Engineer: The target is the Tat pathway signal sequence domain protein from Abiotrophia.

Target sequence: MMNKGWKKLGLLSLTATMLWGVGAPSVQAQDLTTDELVNRVIKTSLQSKSVHTKVKFSMTHSDLEENHTQTVLDGELDASLDLDKMAGKAEFGLAKFPGASKVKLALVDGYLYGKADGKDLEPIDLKSQVPSWKSDLENLRQVESWNSPQYKGELAKYFKSVQEDQGYLLQLSETIDGKQLYRDYQQLWDQVKQEALHQLLLETSNPTIYGDFASFIDYVLNEEAFGAFVARKPKILVQTDKDFRVTHVTVDFQFSIDQGMELFSGLTGIFHVKLEADLDQYDQAVSVEKP

Starting minibinder: MDDDEFFYFIFFAIFAMSFIFLSPFALFLDIFGKNSKSGKSAKSLSFSLIRITVEIFMRLFDYYEEEEEERRRRRRRR

Co-folded model of the target and the binder:
């Protein structure tokens, strides 16, 4: 689709991916096992019609010589999403990204519309990538097996739960074996990689661009990368209220790029990512207008 | 580092970060769906998000290169 608006919207796609990933991990009840808590929070989240979120996020880069660290991304997002209609609106601002300071977005009827610094962006057809959104959402909402013994104990390998005064806390386990996690789900990681590579091939015919982006996919989706990621002690915290609705998420992790690439030889080093999200206004009406 | 390298640097970092965020989501939904009728729907949504992420990033990458070329043609340096 459109060349002109897409570069400004790529940061939104990453932000939407972050929000989507943040919304998936879910949380707990009194005296319940981690599996039971996660099941109740997932069910509550899937039954929600809409949600509002505010997100603050940043990323820093440190080169391997260790004396230079710089902020490469610093921003915030205010968004509301209607899951039933696949509709929403967002406003985000970036302090450290050249060329864009404020972007307004609207997702309506499967098209993503945008306005960046006063310019209308050409719409993006997202509906073609999720052609069965309604039926897939309804299938997920019908799952009673969230309490099913088929996956009993599996989530407790990766998360632990804590009861708090005002709700519950789910946090990433400190005992994860990253290499074993890669091996245990290797078919899944291979499928994720193949989906990304397949789409990348559709989006570019430049072999240098393809090669460098494909290398990033390989750098983060391999056994050694999973081991190193976990060794850097990532933090994922999900807080809920007593009704199992997610209210706050904290993410803090690091990853590294060990080799330079043809276009981007300066990327080696350590990236440190921080994200905090507040979620509220569940099931309140979301009014979306084309910008 | 010049501005073009810094811009691409940010894009590659965000691209890598999105796969780091998508991996737990995909894992969560695969575990969840492994033993249920709805697992196929969960996987379908996860893979669609991966494809959308790549589509938007690559279009953003192309747009930035075009915007920089226009900027060089229009602007005179003081």
């Amino acid at each position: 689709m459109m060349n002109k608006g897409w570069k400004k919207l790529g940061l939104l796609s990453l932000t939407a991916t972050m929000l989507w990933g943040v919304g998936a991990p879910s949380v707990q009840a009194q005296d319940l096992t981690t599996d039971e808590l996660v099941n109740r929070v997932i069910k509550t989240s899937l039954q929600s019609k809409s949600v509002h979120t505010k997100v603050k996020f940043s990323m820093t880069h440190s080169d391997l010589e260790e004396n230079h660290t710089q902020t490469v991304l610093d921003g915030e997002l205010d968004a509301s999403l209607d899951l039933d209609k696949m509709a929403g609106k967002a406003e985000f601002g970036l302090a450290k990204f050249p060329g864009a300071s404020k972007v307004k977005l609207a997702l309506v009827d499967g098209y993503l519309y945008g306005k960046a610094d006063g310019k209308d962006l050409e719409p993006i057809d997202l509906k073609s990538q999720v052609p069965s959104w309604k039926s897939d959402l309804e299938n997920l909402r019908q799952v009673e097996s969230w309490n099913s013994p088929q996956y009993k104990g599996e989530l407790a390998k990766y998360f632990k739960s804590v009861q708090e005064d005002q709700g519950y806390l789910l946090q990433l386990s400190e005992t994860i074996d990253g290499k074993q996690l890669y091996r245990d789900y290797q078919q899944l990681w291979d499928q994720v990689k193949q989906e990304a590579l397949h789409q990348l091939l559709l989006e570019t015919s430049n072999p240098t661009i393809y090669g460098d982006f494909a290398s990033f996919i390989d750098y983060v989706l391999n056994e050694e990368a999973f081991g190193a990621f976990v060794a850097r002690k990532p933090k994922i915290l999900v807080q809920t209220d007593k009704d199992f609705r997610v209210t706050h998420v904290t993410v803090d992790f690091q990853f590294s790029i060990d080799q330079g690439m043809e276009l981007f030889s300066g990327l080696t080093g350590i990236f440190h990512v921080k994200l905090e999200a507040d979620l509220d206004q569940y099931d309140q009406a979301v009014s979306v207008e084309k910008p | 580092m010049d501005d073009d390298e810094f811009f691409y640097f940010i894009f590659f970092a965000i691209f890598a970060m999105s796969f780091i965020f998508l991996s737990p989501f995909a894992l969560f939904l695969d575990i969840f769906g492994k033993n249920s009728k709805s697992g196929k729907s969960a996987k379908s949504l996860s893979f669609s998000l991966i494809r959308i992420t790549v589509e938007i990033f690559m279009r953003l990458f192309d747009y930035y290169e075009e915007e920089e070329e226009e900027r060089r043609r229009r602007r005179r340096r003081r």

Analyst: All structures and changes in binding discussed here are computed predictions, not experimental observations.

Engineer: What does L45I+Y63F do? In the binder's second helix, L45 rests against target W133 and D136, and Y63 against target N3.

Analyst: It is predicted to be neutral, so the starting design remains the reference. I45 keeps the same partners, while F63, lacking the hydroxyl, meets target L121 instead. Both replacements are conservative, which probably explains the tolerance.

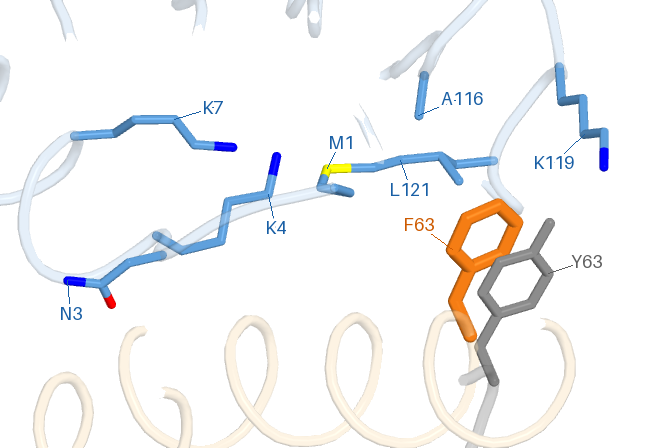
Binder Y63F near target N3, A116, K119 and L121, with the old side chain gray, the new one orange and target residues blue. Each close-up shows one of several predicted models, with close polar atoms joined by dashes; only those that persist from model to model count as bonds in the text.

Engineer: And A13F+E55K? A13, in the first helix, touches target M59. E55, in the second, hydrogen-bonds to target Q129 and lies against target E203.

Analyst: This pair is predicted to be beneficial and becomes the reference. The pose shifts, F13 reaches target F253, F255 and V273 as well as M59, and K55 forms a salt bridge with target E203. Filling hydrophobic space and turning charge repulsion into attraction could both help, but their shares can't be separated.

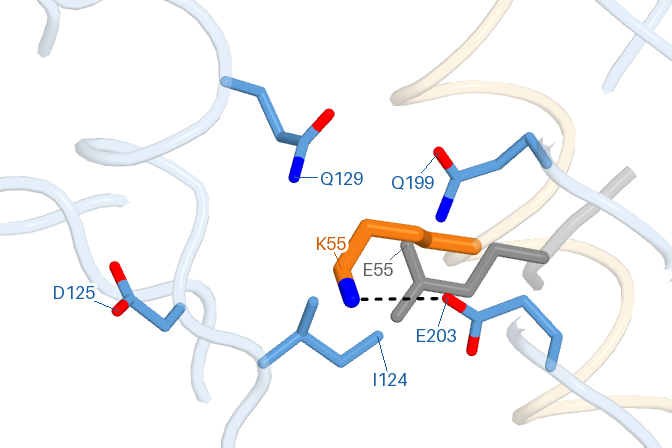
Binder E55K beside target I124, Q129, Q199 and E203.

Engineer: How about F9Q+M58K? F9 sits among target residues including F216, F255, L267 and F271, and M58 contacts target L200, E203, T204 and F213.

Analyst: The variant is predicted to be neutral, and the reference stands. Q9 keeps only target L267, and K58 only target E203 and T204. The binder repositions and its F13 gains target I257, which may offset some of the lost hydrophobic packing.

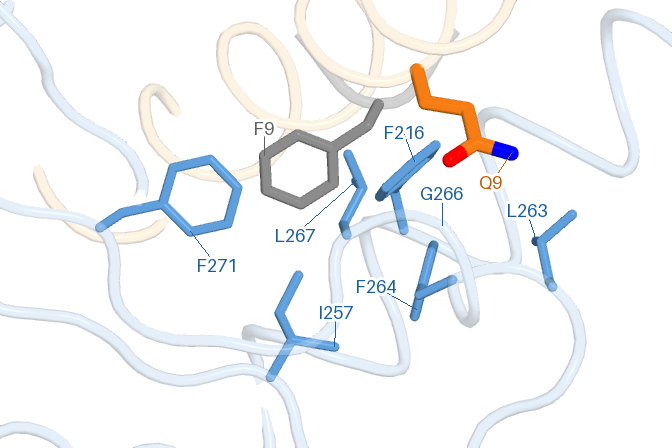
Binder F9Q near target F216, F264, L267 and F271.

Engineer: What about F7A+S41K+I56N? F7 has no stable partner. In the second helix, S41 hydrogen-bonds to target D136 and N139, and I56 touches target L112.

Analyst: That is predicted to be deleterious and is dropped. In the altered pose, A7 still has no partner, K41 only leans on target N139, and N56 trades its nonpolar contact for a hydrogen bond to target Q129. Losing the serine's bonds or the isoleucine's packing could be responsible.

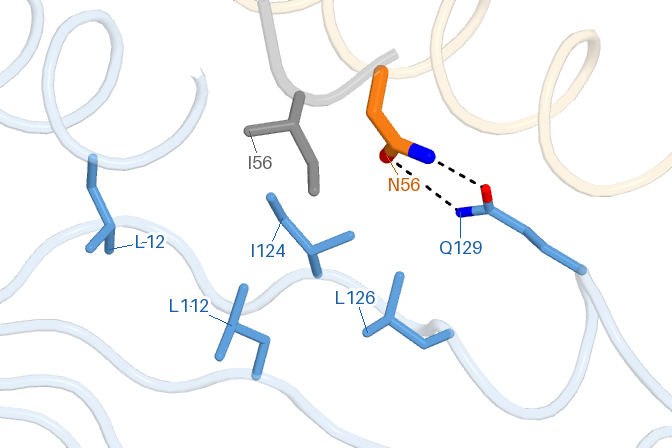
Binder I56N near target L112, I124, L126 and Q129.

Engineer: Take F12L+F15H, both in the first helix. F12 lies against target D212, F213, F216, L263 and F264, and F15 against target F213 and I217.

Analyst: The effect is predicted to be neutral, so neither is kept. The pose moves, L12 retains all those partners except L263, and H15 still meets target F213. This patch apparently doesn't require phenylalanine at either position.

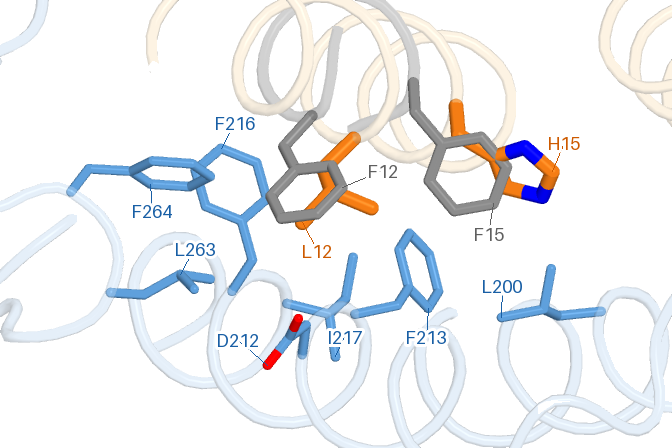
Binder F12L+F15H beside target D212, F213, F216 and I217.

Engineer: What of F12A+K37G? That removes the same ring, along with a loop lysine that touches target N139.

Analyst: Together they are predicted to be beneficial, giving a new reference. A12 touches just target F213 and F216, and G37 has no lasting contact. The binder resettles, with its Y8 hydrogen-bonding to target D212, but that bond also appears in the neutral F12L+F15H. Less bulk or a more flexible loop may improve the fit, though the contacts don't settle it.

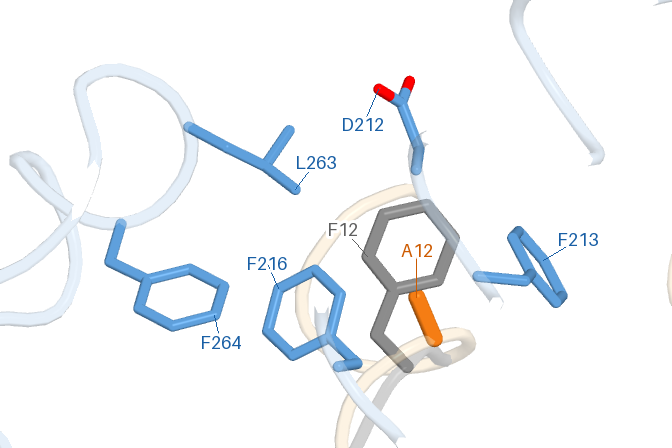
Binder F12A near target D212, F213, F216 and F264.

Engineer: How does F9Q+M17I+K43L fare? F9 now contacts target F216 and L267, M17 meets target F253 and F255, and K43, in the second helix, grazes target Q191.

Analyst: It is predicted to be deleterious and is set aside. In a shifted pose, Q9 hydrogen-bonds to target K8 and the backbone of target L263, I17 has no stable partner, and L43 meets target E195. Weaker hydrophobic packing along the first helix is plausible, but F9Q also occurs in a neutral variant, so it can't simply take the blame.

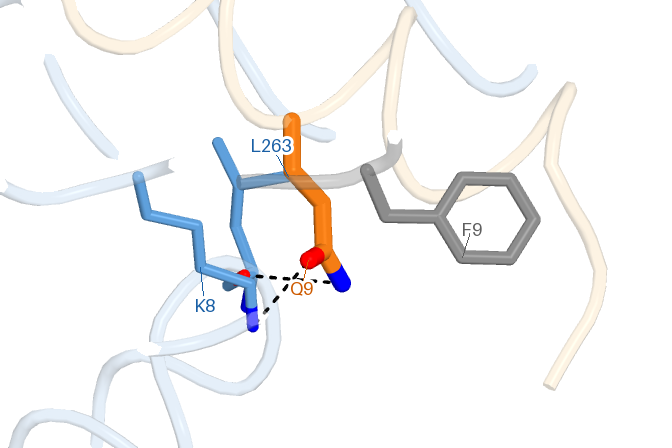
Binder F9Q near target K8 and L263, with the old binder laid onto the new pose.

Engineer: And A16Y+I50M? A16, in the first helix, nestles against target F216, I217 and V220. I50, in the second, contacts target V192, E195 and A196.

Analyst: These replacements are predicted to be deleterious, leaving the reference unchanged. Y16 reaches target L221 but loses I217, M50 only brushes target E195, and the pose shifts. Tyrosine may be too large for the alanine's niche, or methionine may fit less snugly than branched isoleucine.

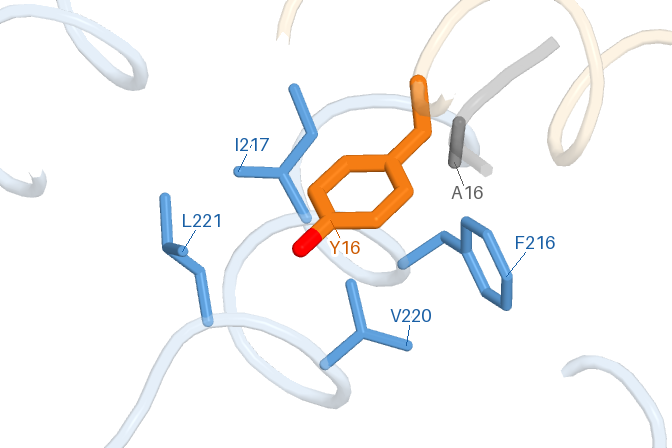
Binder A16Y among target F216, I217, V220 and L221.

Engineer: What happens with M17I+Y63N? M17 lies on target F253 and F255. Y63 now hydrogen-bonds to target D117 and the backbone of A116, and touches target K119 and L121.

Analyst: The combination is predicted to be beneficial and takes over as the reference. Yet I17 only grazes target M59, F253 and V273, and N63 keeps just target L121. Elsewhere, binder F28 gains target Y158 and binder F32 gains target L46, while other contacts go. The local contacts don't explain the improvement.

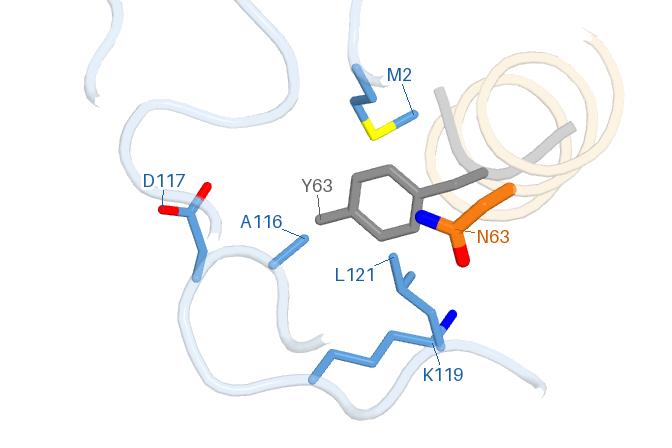
Binder Y63N near target A116, D117, K119 and L121.

Engineer: What about S38Q+F47L+N63H? Loop residue S38 skims target N139, L140 and V143, F47 in the second helix contacts target Q191 and E195, and N63 touches target L121.

Analyst: This variant is predicted to be beneficial, and all three enter the reference. Q38 settles against target N139 and V143, while L47 keeps the same partners. H63 recovers tyrosine's hydrogen bonds to target D117 and the A116 backbone, and binder I17 now packs against target F253 and F255. Histidine's compact polar ring seems to suit that loop, although the longer glutamine or the leucine could contribute too.

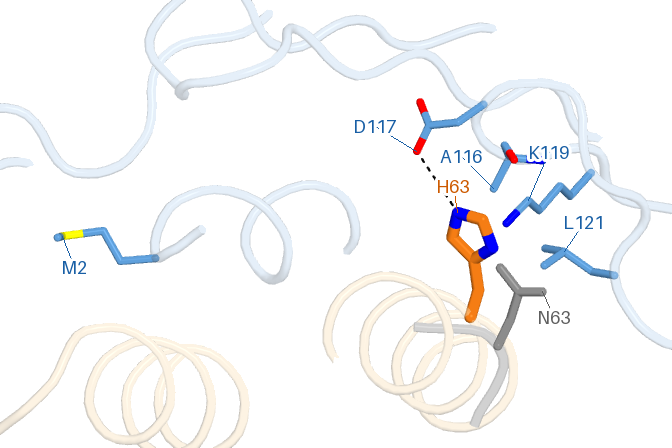
Binder N63H beside target A116, D117, K119 and L121.

Engineer: Consider F6K+S23A+N35G, all in the first helix. F6 touches target L267, S23 touches target W189, and N35 hydrogen-bonds to the target backbone at W146, N147, S148 and Y151.

Analyst: It is predicted to be deleterious and isn't adopted. K6 only brushes target Q70, A23 stays on target W189, and G35 is left grazing target S148 and Y151. The cost could come from losing either the hydrophobic contact at position 6 or the asparagine's hydrogen bonds.

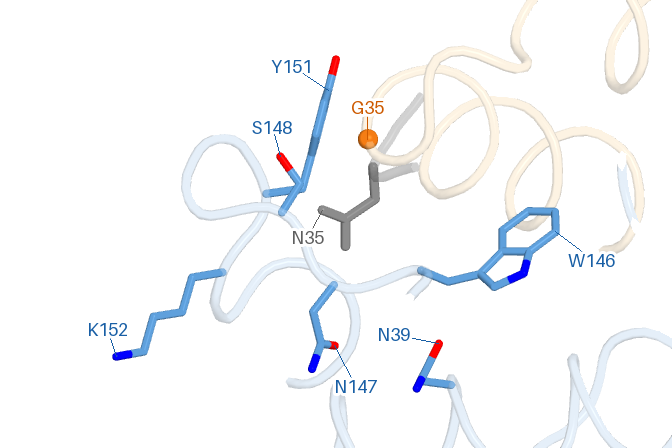
Binder N35G near target W146, N147, S148 and Y151.

Engineer: And F6W+E67Y? F6 rests on target L267, while E67, in the second helix, lies near the similarly charged target D117.

Analyst: That pair is predicted to be neutral, so the reference holds. W6 keeps target L267, and Y67 touches target P98 and G99. Removing the repulsion might help, but binder H63 also swaps its backbone hydrogen bond from target A116 to G99, so gains and losses may cancel.

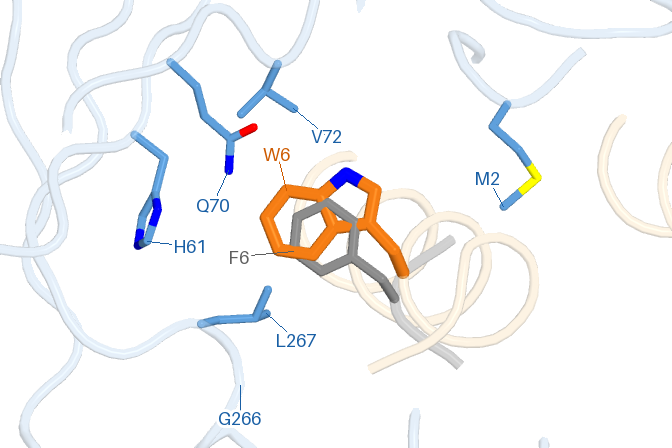
Binder F6W near target H61, V72, G266 and L267.

Engineer: How about G33T+V54I? G33, late in the first helix, has no stable partner. V54, in the second, fits against target A196, Q199 and L200.

Analyst: The variant is predicted to be strongly deleterious and is discarded. T33 touches target W146, I54 loses target L200, and binder F21 and L27 each lose a hydrophobic partner. These modest changes don't fully explain so large a drop. Threonine may distort the helix end, or isoleucine may crowd a site sized for valine.

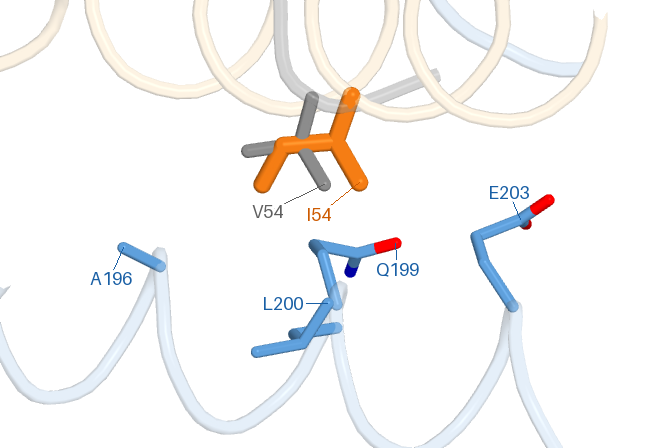
Binder V54I beside target A196, Q199, L200 and E203.

Engineer: What does F32A+G33T do? G33 is again free of contacts, while its neighbor F32 sits among target N39, I42, K43, L46, L140, V143 and W146.

Analyst: It is predicted to be deleterious, and the reference stays. A32 and T33 each touch only target W146. Vacating a largely hydrophobic pocket is a likely cost. However, both variants carrying G33T do worse, so the threonine is also suspect.

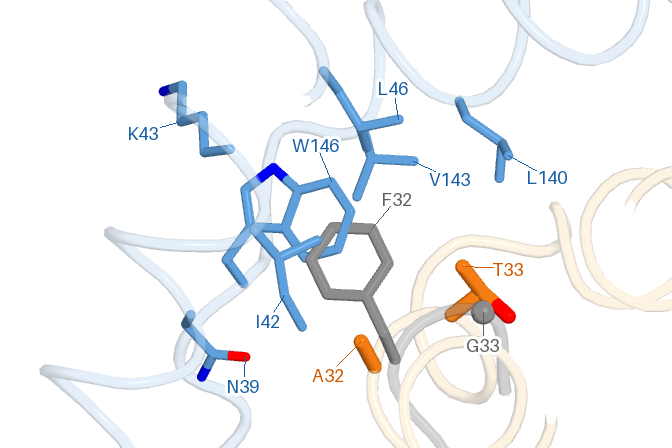
Binder F32A+G33T near target I42, L46, L140, V143 and W146.

Engineer: And D30E+N35G? D30, in the first helix, touches target L188, and N35 makes its hydrogen bonds to the target loop around S148.

Analyst: The result is predicted to be neutral, so it isn't carried forward. The longer E30 adds target Y185, and G35 keeps one backbone hydrogen bond, to target S148. Unless E30 compensates, the asparagine's network is dispensable, which points toward F6K or S23A as the earlier problem.

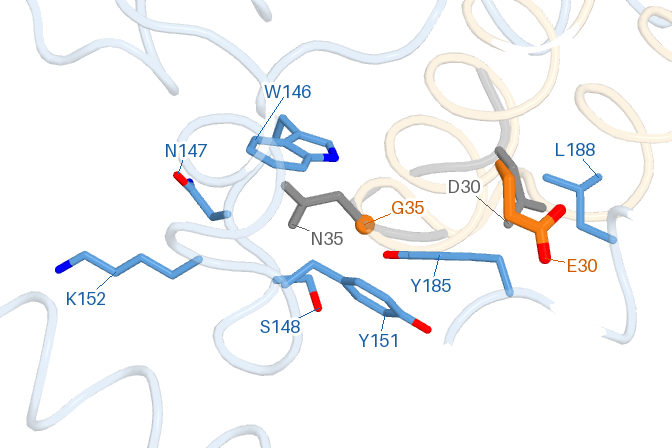
Binder D30E+N35G near target W146, S148, Y151, Y185 and L188.

Engineer: Which design comes out best overall?

Analyst: It carries F12A+A13F+M17I+K37G+S38Q+F47L+E55K+Y63H and is predicted to bind far better than the start, with a confidently modelled interface.

Final sequence: MDDDEFFYFIFAFIFAISFIFLSPFALFLDIFGKNSGQGKSAKSLSLSLIRITVKIFMRLFDHYEEEEEERRRRRRRR

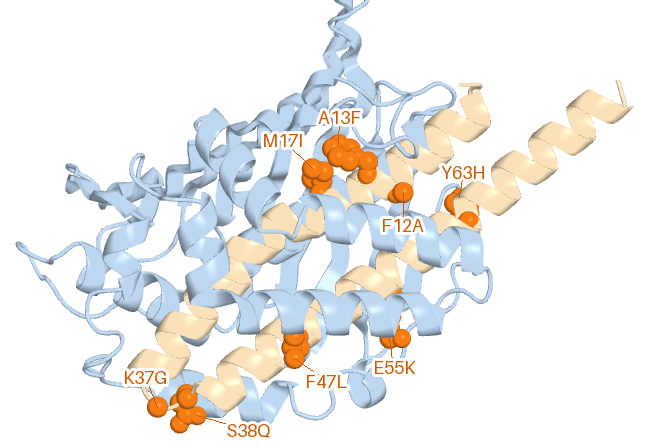
The whole final complex, with the target pale blue, the binder pale orange and side chains that differ from the start as orange spheres.

Engineer: So what does this target want from a binder?

Analyst: The predictions favor a broad hydrophobic surface with fitted side chains. In the binder's first helix, F13, I17, I20 and F21 cover the target strands around F253 and F255, and small alanines at 12 and 16 face target F216. Binder L27, F28 and I31 gather around target Y158, and binder F32 fills the pocket by target I42 and W146. In the second helix, branched I50 and V54 lie along the target helix around A196.

At the polar sites, the predictions favor a positive residue at binder position 55 facing target E203, a small hydrogen-bonding one at 41 facing target D136 and N139, and histidine at 63 near target D117.

They argue for caution with extra bulk at binder positions 16, 33 and 54, shrinking 32, lysine at 6 or 41, methionine at 50 and a polar residue at 56. Every replacement comes paired with at least one other, so these preferences remain inferences.